Client: The target is a sensor histidine kinase from Staphylococcus aureus: MHQVKTPITASKLLLEDPDEHVISNVRNEVLQIDNYTNLALNYLKLMNQKTYMVFMEVSVDELIRPLIKRYAIQFIHHQTKLHYEKSEAVILTDAKWASIMIEQILNNELKYARGKDVWITFDENTKKLSIRDNGIGI

The starting minibinder is: SWKELTIKVPKKVSLEKLSKLLYQQLKLFLAGKASDDDIKELVKKFREVMESGGSKSTIQVGNVRIDVTTTDDSVIITVKVR

A model of the two together, with the target as the first chain:
Amino acid sequence: MHQVKTPITASKLLLEDPDEHVISNVRNEVLQIDNYTNLALNYLKLMNQKTYMVFMEVSVDELIRPLIKRYAIQFIHHQTKLHYEKSEAVILTDAKWASIMIEQILNNELKYARGKDVWITFDENTKKLSIRDNGIGI
Amino acid sequence: SWKELTIKVPKKVSLEKLSKLLYQQLKLFLAGKASDDDIKELVKKFREVMESGGSKSTIQVGNVRIDVTTTDDSVIITVKVR
């Protein structure tokens, strides 16, 4: 929860001395708050000792595209180039659980891949979705 | 404390795909709580239960219990471990 305090404090400081970019900068901080809040709620669901998964055929593109859209502004702000090759693949998965895991990975990329490239690819042969960066993973 | 995982899968999914999915989910869910041999035995018994055609079955290997329920449109698999 301390991760939410930083963007709240930043928003307060931006509003005390606004410039021509204040609306955009506050919007970015609000998006960070929303993302951390959603991740915290989803993490609490995963910590539940009873987990319920519903598997169905899910379009890989329909799973990924909304997440890319949600994070696009934040990746641009971090100067991280996001590369996504559209896939026509359908996989048997729980879309809610898969979205939570992908979001956790994307948030990690925001932390560690500032100024780098991130690739989201799906391998049809292995049926594996990969998220990779060119950051020196030190 | 104990952990519980419930998986609902459409009945139309082939037994081969369902077995592979179950193996993958058991490896994740039971990491550090069951050996790979126990996981393979659980999947083997699951295949036997599915081939027998019953609507409800229980499987036990080591500290892992699996309950399988087949409905009109779904297979419901509940995994319990302590």

Every structure and outcome here is a computed prediction, not a laboratory measurement.

What does arginine in place of the binder's Lys27 do?

Consultant: The design is about level with the start by the score, so the mutation is not kept. Neither side chain at this position in the first helix makes lasting contact with the target.

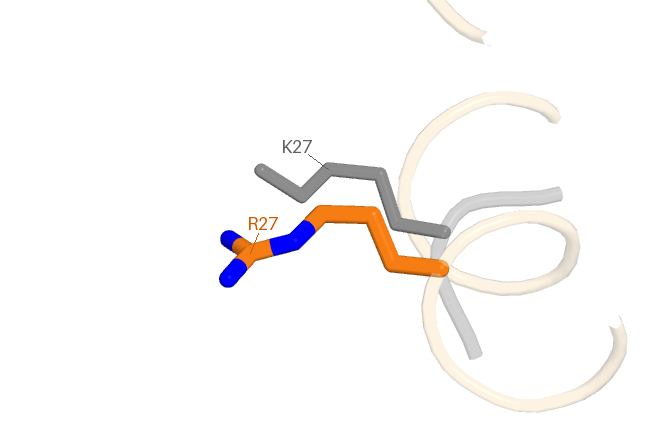
Arginine in place of Lys27, with the old side chain gray and the new orange; target residues, otherwise blue, are too distant to appear. Only one of the repeated predictions is pictured each time, with dashes for its possible hydrogen bonds; the description keeps to bonds found in a majority of the models.

Client: And aspartate in place of Leu5, on the binder's first strand?

Consultant: That is inferior by the score, and leucine stays. Leucine rests against the target's Thr51 and Met53, whereas aspartate only hydrogen-bonds to Thr51. A polar bond probably cannot repay the lost hydrophobic contact.

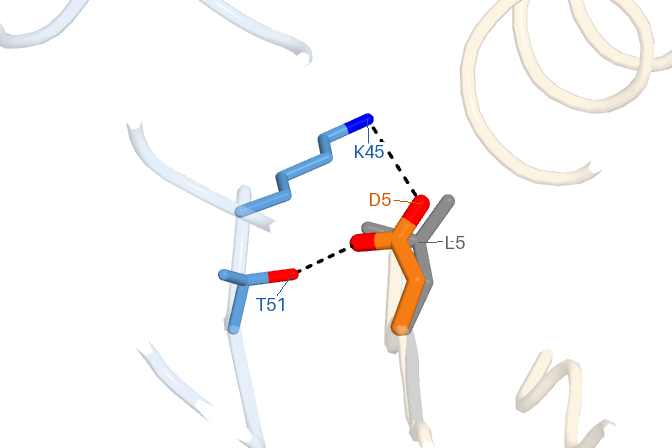
Aspartate in place of Leu5, with target Lys45 and Thr51.

Client: What about serine in place of Leu21, in the first helix?

Consultant: This design is superior by the score and becomes the best design so far. Serine still touches the target's Phe55 and Leu92, and adds a hydrogen bond to the Leu92 backbone. The binder's Val9 now meets both residues, and its Lys17 forms a salt bridge with target Glu57, although its Lys8 leaves target Val54. The smaller side chain may let the binder settle closer.

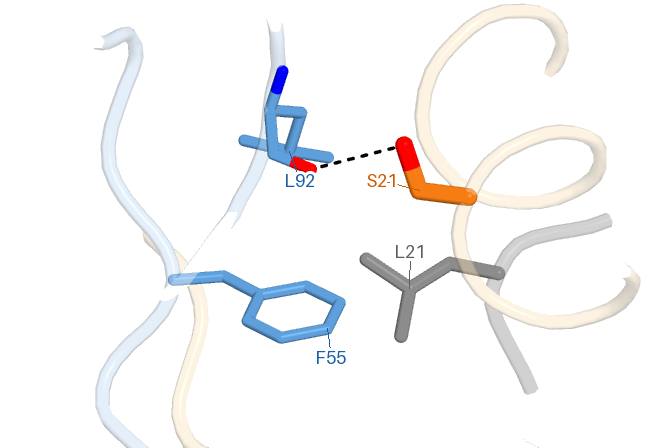
Serine in place of Leu21, with target Phe55 and Leu92.

Client: With Ser21 kept, how about isoleucine in place of Thr6, leucine in place of Ile7 and alanine in place of Pro10?

Consultant: The result is far inferior by the score, and is dropped. Thr6 paired its backbone with the target's Thr51 and Met53, while Ile7 and Pro10 touched target Phe55 and Met56. The binder now sits differently, and none of these strand positions holds a contact. The blame cannot be assigned to one mutation.

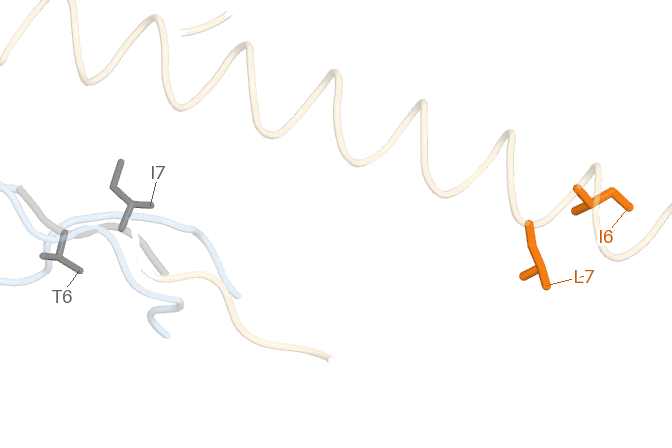
Isoleucine in place of Thr6 and leucine in place of Ile7, with no target residue near enough to draw.

Client: Aspartate in place of Glu4?

Consultant: By the score it is inferior, so glutamate remains. Backbone bonds to the target's Gln49 and Thr51 survive, but both this strand residue and the binder's Trp2 lose target Lys50. Aspartate keeps the charge, which suggests that length matters.

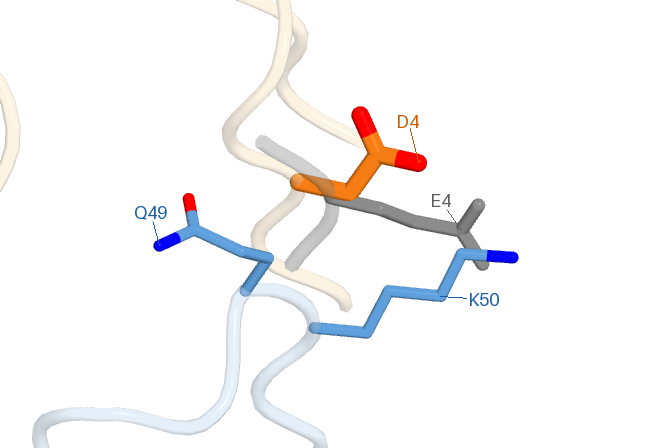
Aspartate in place of Glu4, with target Gln49 and Lys50.

Client: How does arginine in place of Leu5 fare?

Consultant: It is inferior by the score and is set aside. Arginine reaches the target's Met53 but not Thr51. The binder's Ile7 also picks up Met53, yet contacts with target Lys50 and Met56 are lost. With either charge disfavored, this position appears to prefer a hydrophobic side chain.

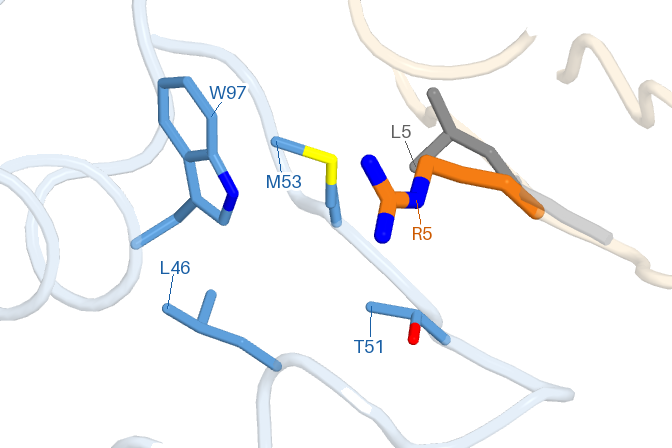
Arginine in place of Leu5, with target Leu46, Thr51, Met53 and Trp97.

Client: And glutamate in place of Lys17, in the first helix?

Consultant: The score is essentially unchanged, and lysine stays. The salt bridge to target Glu57 disappears, and glutamate only grazes target Leu92 and Lys127. That bridge seems to contribute little.

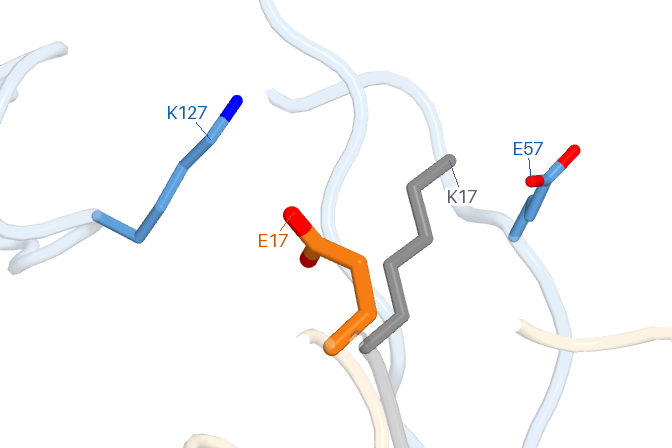
Glutamate in place of Lys17, with target Glu57 and Lys127.

Client: What of arginine in place of Lys3, arginine in place of Lys27 and phenylalanine in place of Ala31?

Consultant: Together they are superior by the score, and all three join Ser21 in the best design so far. Where alanine made no lasting contact, the loop's Phe31 lies against the target's helical Tyr36, Thr37, Ala40 and Leu41. Lys3 only brushed target Gln49, while Arg3 leans on target Leu44. Arg27 scarcely reaches target Tyr36. The binder's Gln25 and Leu28 also engage target Tyr43. Covering a largely hydrophobic patch with a ring is a plausible benefit, though this design does not isolate it.

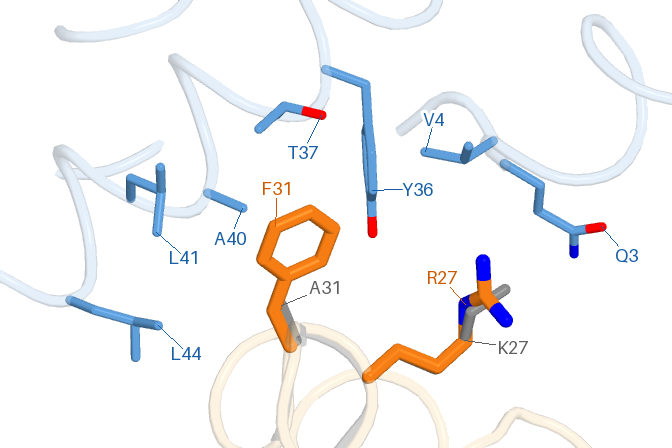
Phenylalanine in place of Ala31 and arginine in place of Lys27, with target Tyr36, Thr37, Ala40 and Leu41.

Client: From there, threonine in place of Glu4, leucine in place of Ile7 and alanine in place of Phe31?

Consultant: That design is far inferior by the score and is discarded. The old side chains touched the target's Lys50, Phe55 and helical patch, respectively. No reliable arrangement of the complex emerges, so contacts cannot show which change matters.

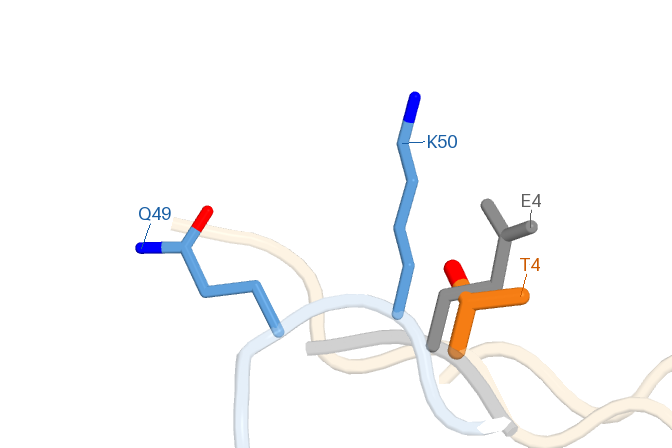
Threonine in place of Glu4, with target Gln49 and Lys50.

Client: How about alanine in place of Val13, leucine in place of Lys20 and tryptophan in place of Phe31?

Consultant: By the score it roughly ties the best design so far, which stands. Ala13 still meets target Leu92. Leu20 retains target Lys127 but loses a hydrogen bond to the backbone of target Thr126. Trp31 keeps the target's Thr37 and Ala40, trading Tyr36 and Leu41 for Val4, so another large ring seems tolerable.

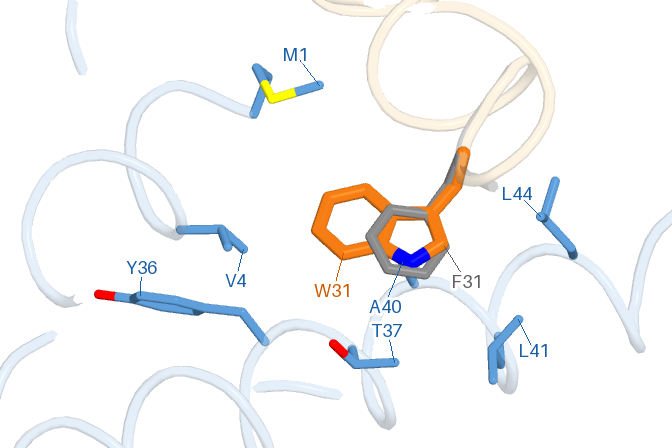
Tryptophan in place of Phe31, with target Val4, Tyr36, Thr37, Ala40 and Leu41.

Client: Tyrosine in place of Arg3, serine in place of Leu5 and glutamate in place of Leu18?

Consultant: Far inferior by the score, this set is not kept. The binder shifts, position 3 moves from the target's Leu44 to Met47 and Asn48, and Glu18 stays on target Leu92, adding a hydrogen bond to its backbone. Ser5 hardly reaches target Thr51 and Met53, which fits a need for leucine there, though the other mutations may contribute.

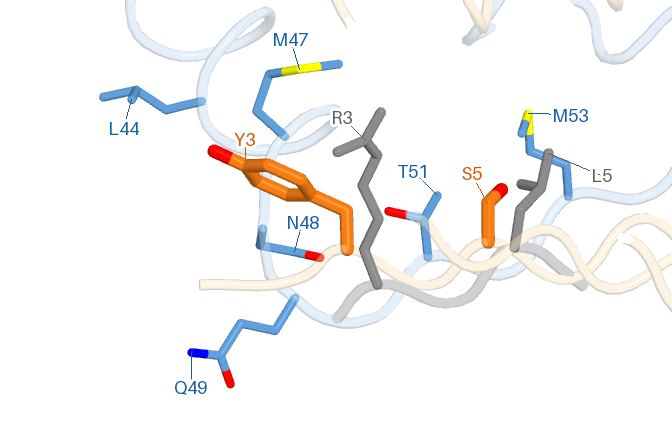
Tyrosine in place of Arg3 and serine in place of Leu5, with target Leu44, Met47, Asn48, Thr51 and Met53.

Client: What happens with aspartate in place of Leu5, leucine in place of Lys17 and serine in place of Leu28?

Consultant: They prove far inferior by the score, and none is retained. The binder cannot be placed with confidence. Asp5 was already unfavorable alone, and removing the leucine that lay against target Tyr43 may compound that. Leu17 also cannot form a salt bridge with target Glu57.

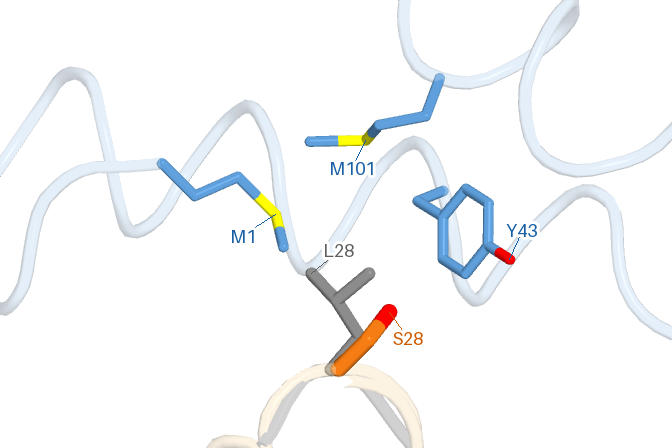
Serine in place of Leu28, with target Met1, Tyr43 and Met101.

Client: And tryptophan in place of Ser21, valine in place of Gln25 and histidine in place of Phe31?

Consultant: This too is far inferior by the score and is dropped. Without a dependable complex, reasons are conjecture. Tryptophan may crowd the target's Phe55 and Leu92, valine cannot reproduce glutamine's hydrogen bond to target Tyr43, and histidine may be too polar for the helical patch.

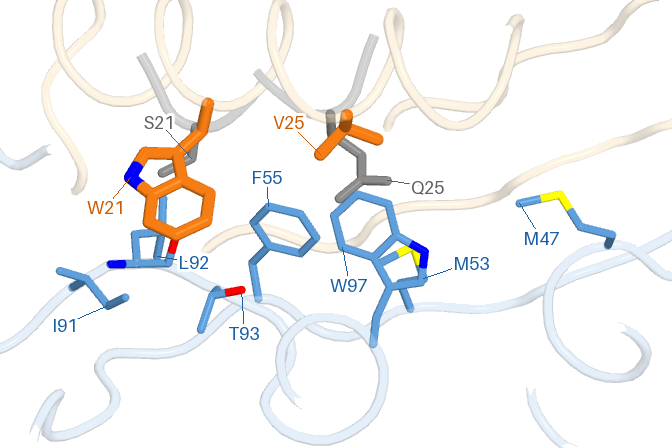
Tryptophan in place of Ser21 and valine in place of Gln25, with target Met53, Phe55 and Leu92.

Client: What does aspartate in place of Glu4 do now that Arg3, Arg27 and Phe31 are present?

Consultant: Here it is far inferior by the score, so glutamate again stays. Aspartate retains the backbone pairing and even touches target Lys50. However, the binder shifts: its Trp2 stops resting on target Gln49 and Lys50, and its Gln25 loses the bond to target Tyr43. Contacts at position 4 alone do not explain so large a drop.

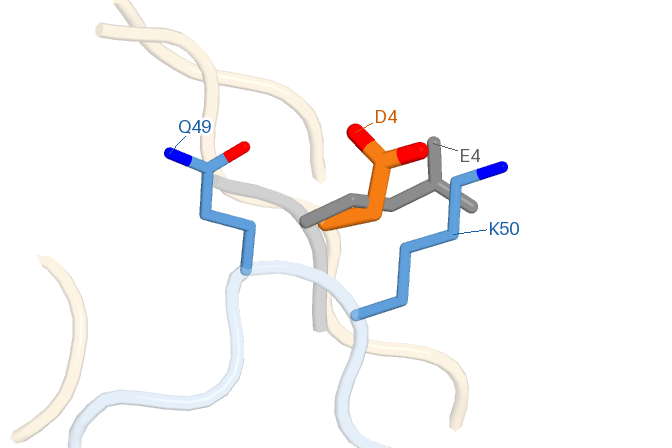
Aspartate in place of Glu4, beside target Gln49 and Lys50.

Client: Arginine in place of Glu4, serine in place of Thr6 and glutamine in place of Leu28?

Consultant: The score marks this as far inferior, and nothing carries forward. In the shifted binder, Ser6 preserves threonine's contacts, but Arg4 loses its backbone bonds to target Gln49 and Thr51, and Gln28 loses target Tyr43. A positive charge near target Lys50 could be part of the trouble.

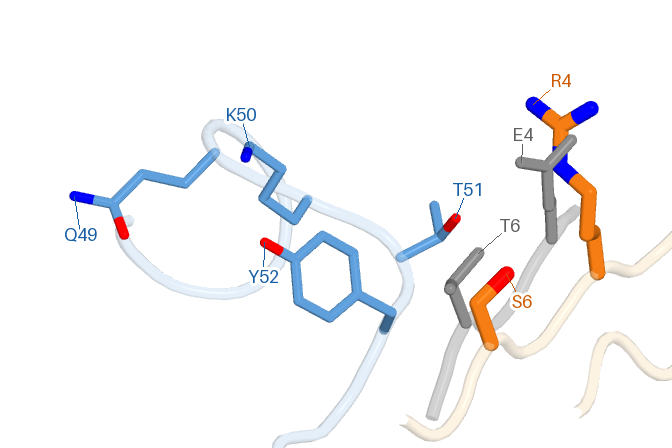
Serine in place of Thr6 and arginine in place of Glu4, with target Gln49 through Tyr52.

Client: In the first helix, what about arginine in place of Gln25, arginine in place of Leu28 and tyrosine in place of Phe29?

Consultant: The combination is far inferior by the score and is set aside. Arg25 still lies against the target's Met53 and Phe55, but neither arginine holds target Tyr43. Tyr29 loses target Met47, and the binder's Phe31 slips off target Tyr36 and Thr37. This aromatic, methionine-rich surface probably accommodates the added charge poorly.

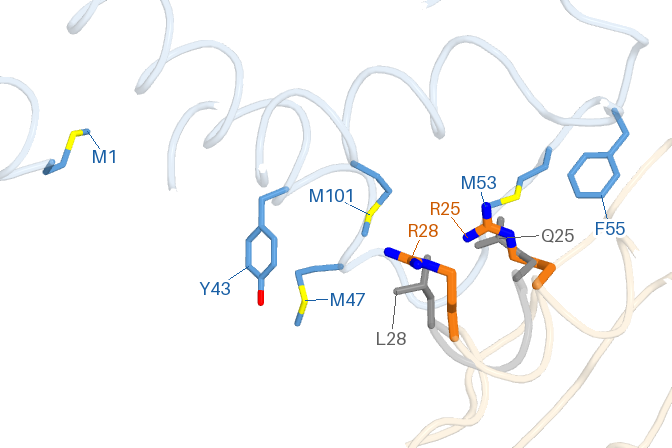
Arginines in place of Gln25 and Leu28, with target Tyr43, Met47, Met53, Phe55 and Met101.

Client: And leucine in place of Lys8, on the first strand?

Consultant: It is inferior by the score, so lysine remains. Backbone bonds to the target's Met53 and Phe55 persist, but the side chain exchanges target Tyr52 for Val54. The binder shifts, separating its Val9 from target Leu92 and breaking its Gln25 bond to target Tyr43, which may outweigh the new contact.

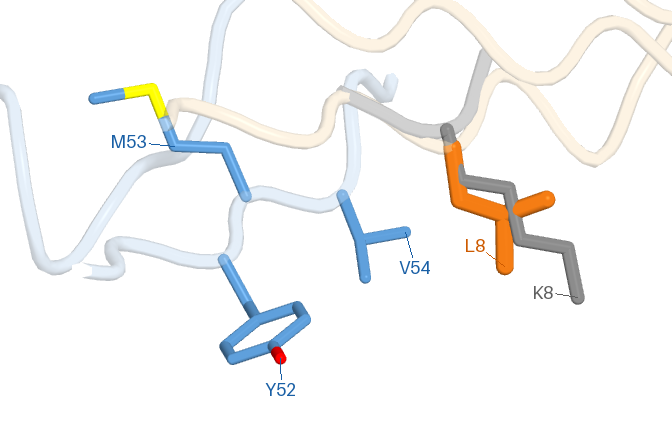
Leucine in place of Lys8, with target Tyr52, Met53 and Val54.

Client: Which design is best overall?

Consultant: The one carrying Arg3, Ser21, Arg27 and Phe31. It is far superior to the start by the score, and its interface is confidently predicted. Its sequence is: SWRELTIKVPKKVSLEKLSKSLYQQLRLFLFGKASDDDIKELVKKFREVMESGGSKSTIQVGNVRIDVTTTDDSVIITVKVR

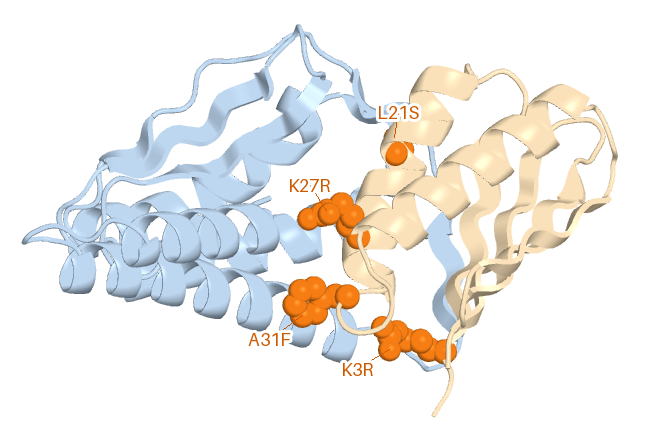
The whole final complex, with the target pale blue, the binder pale orange and side chains that differ from the start as orange spheres.

Client: What does this target want from a binder?

Consultant: The predictions favor a binder strand whose positions 4, 6 and 8 pair backbone to backbone with the target between Gln49 and Phe55. On that strand they prefer glutamate to aspartate at 4, leucine to a charged residue at 5, and lysine to leucine at 8.

In the binder's helix, they favor a small hydrogen-bonding serine at 21, beside target Phe55 and Leu92. Combined mutations suggest, less firmly, keeping Ile7 against target Phe55, Gln25 and hydrophobic residues at 28 and 29 against target Tyr43 and Met47, and a large aromatic at 31 over target Thr37 and Ala40.

Binder positions 13, 17, 20 and 27 appear more forgiving. For predicted binding, avoid charge at 5, a shorter side chain at 4 and, probably, bulk at 21 or polar residues at 28.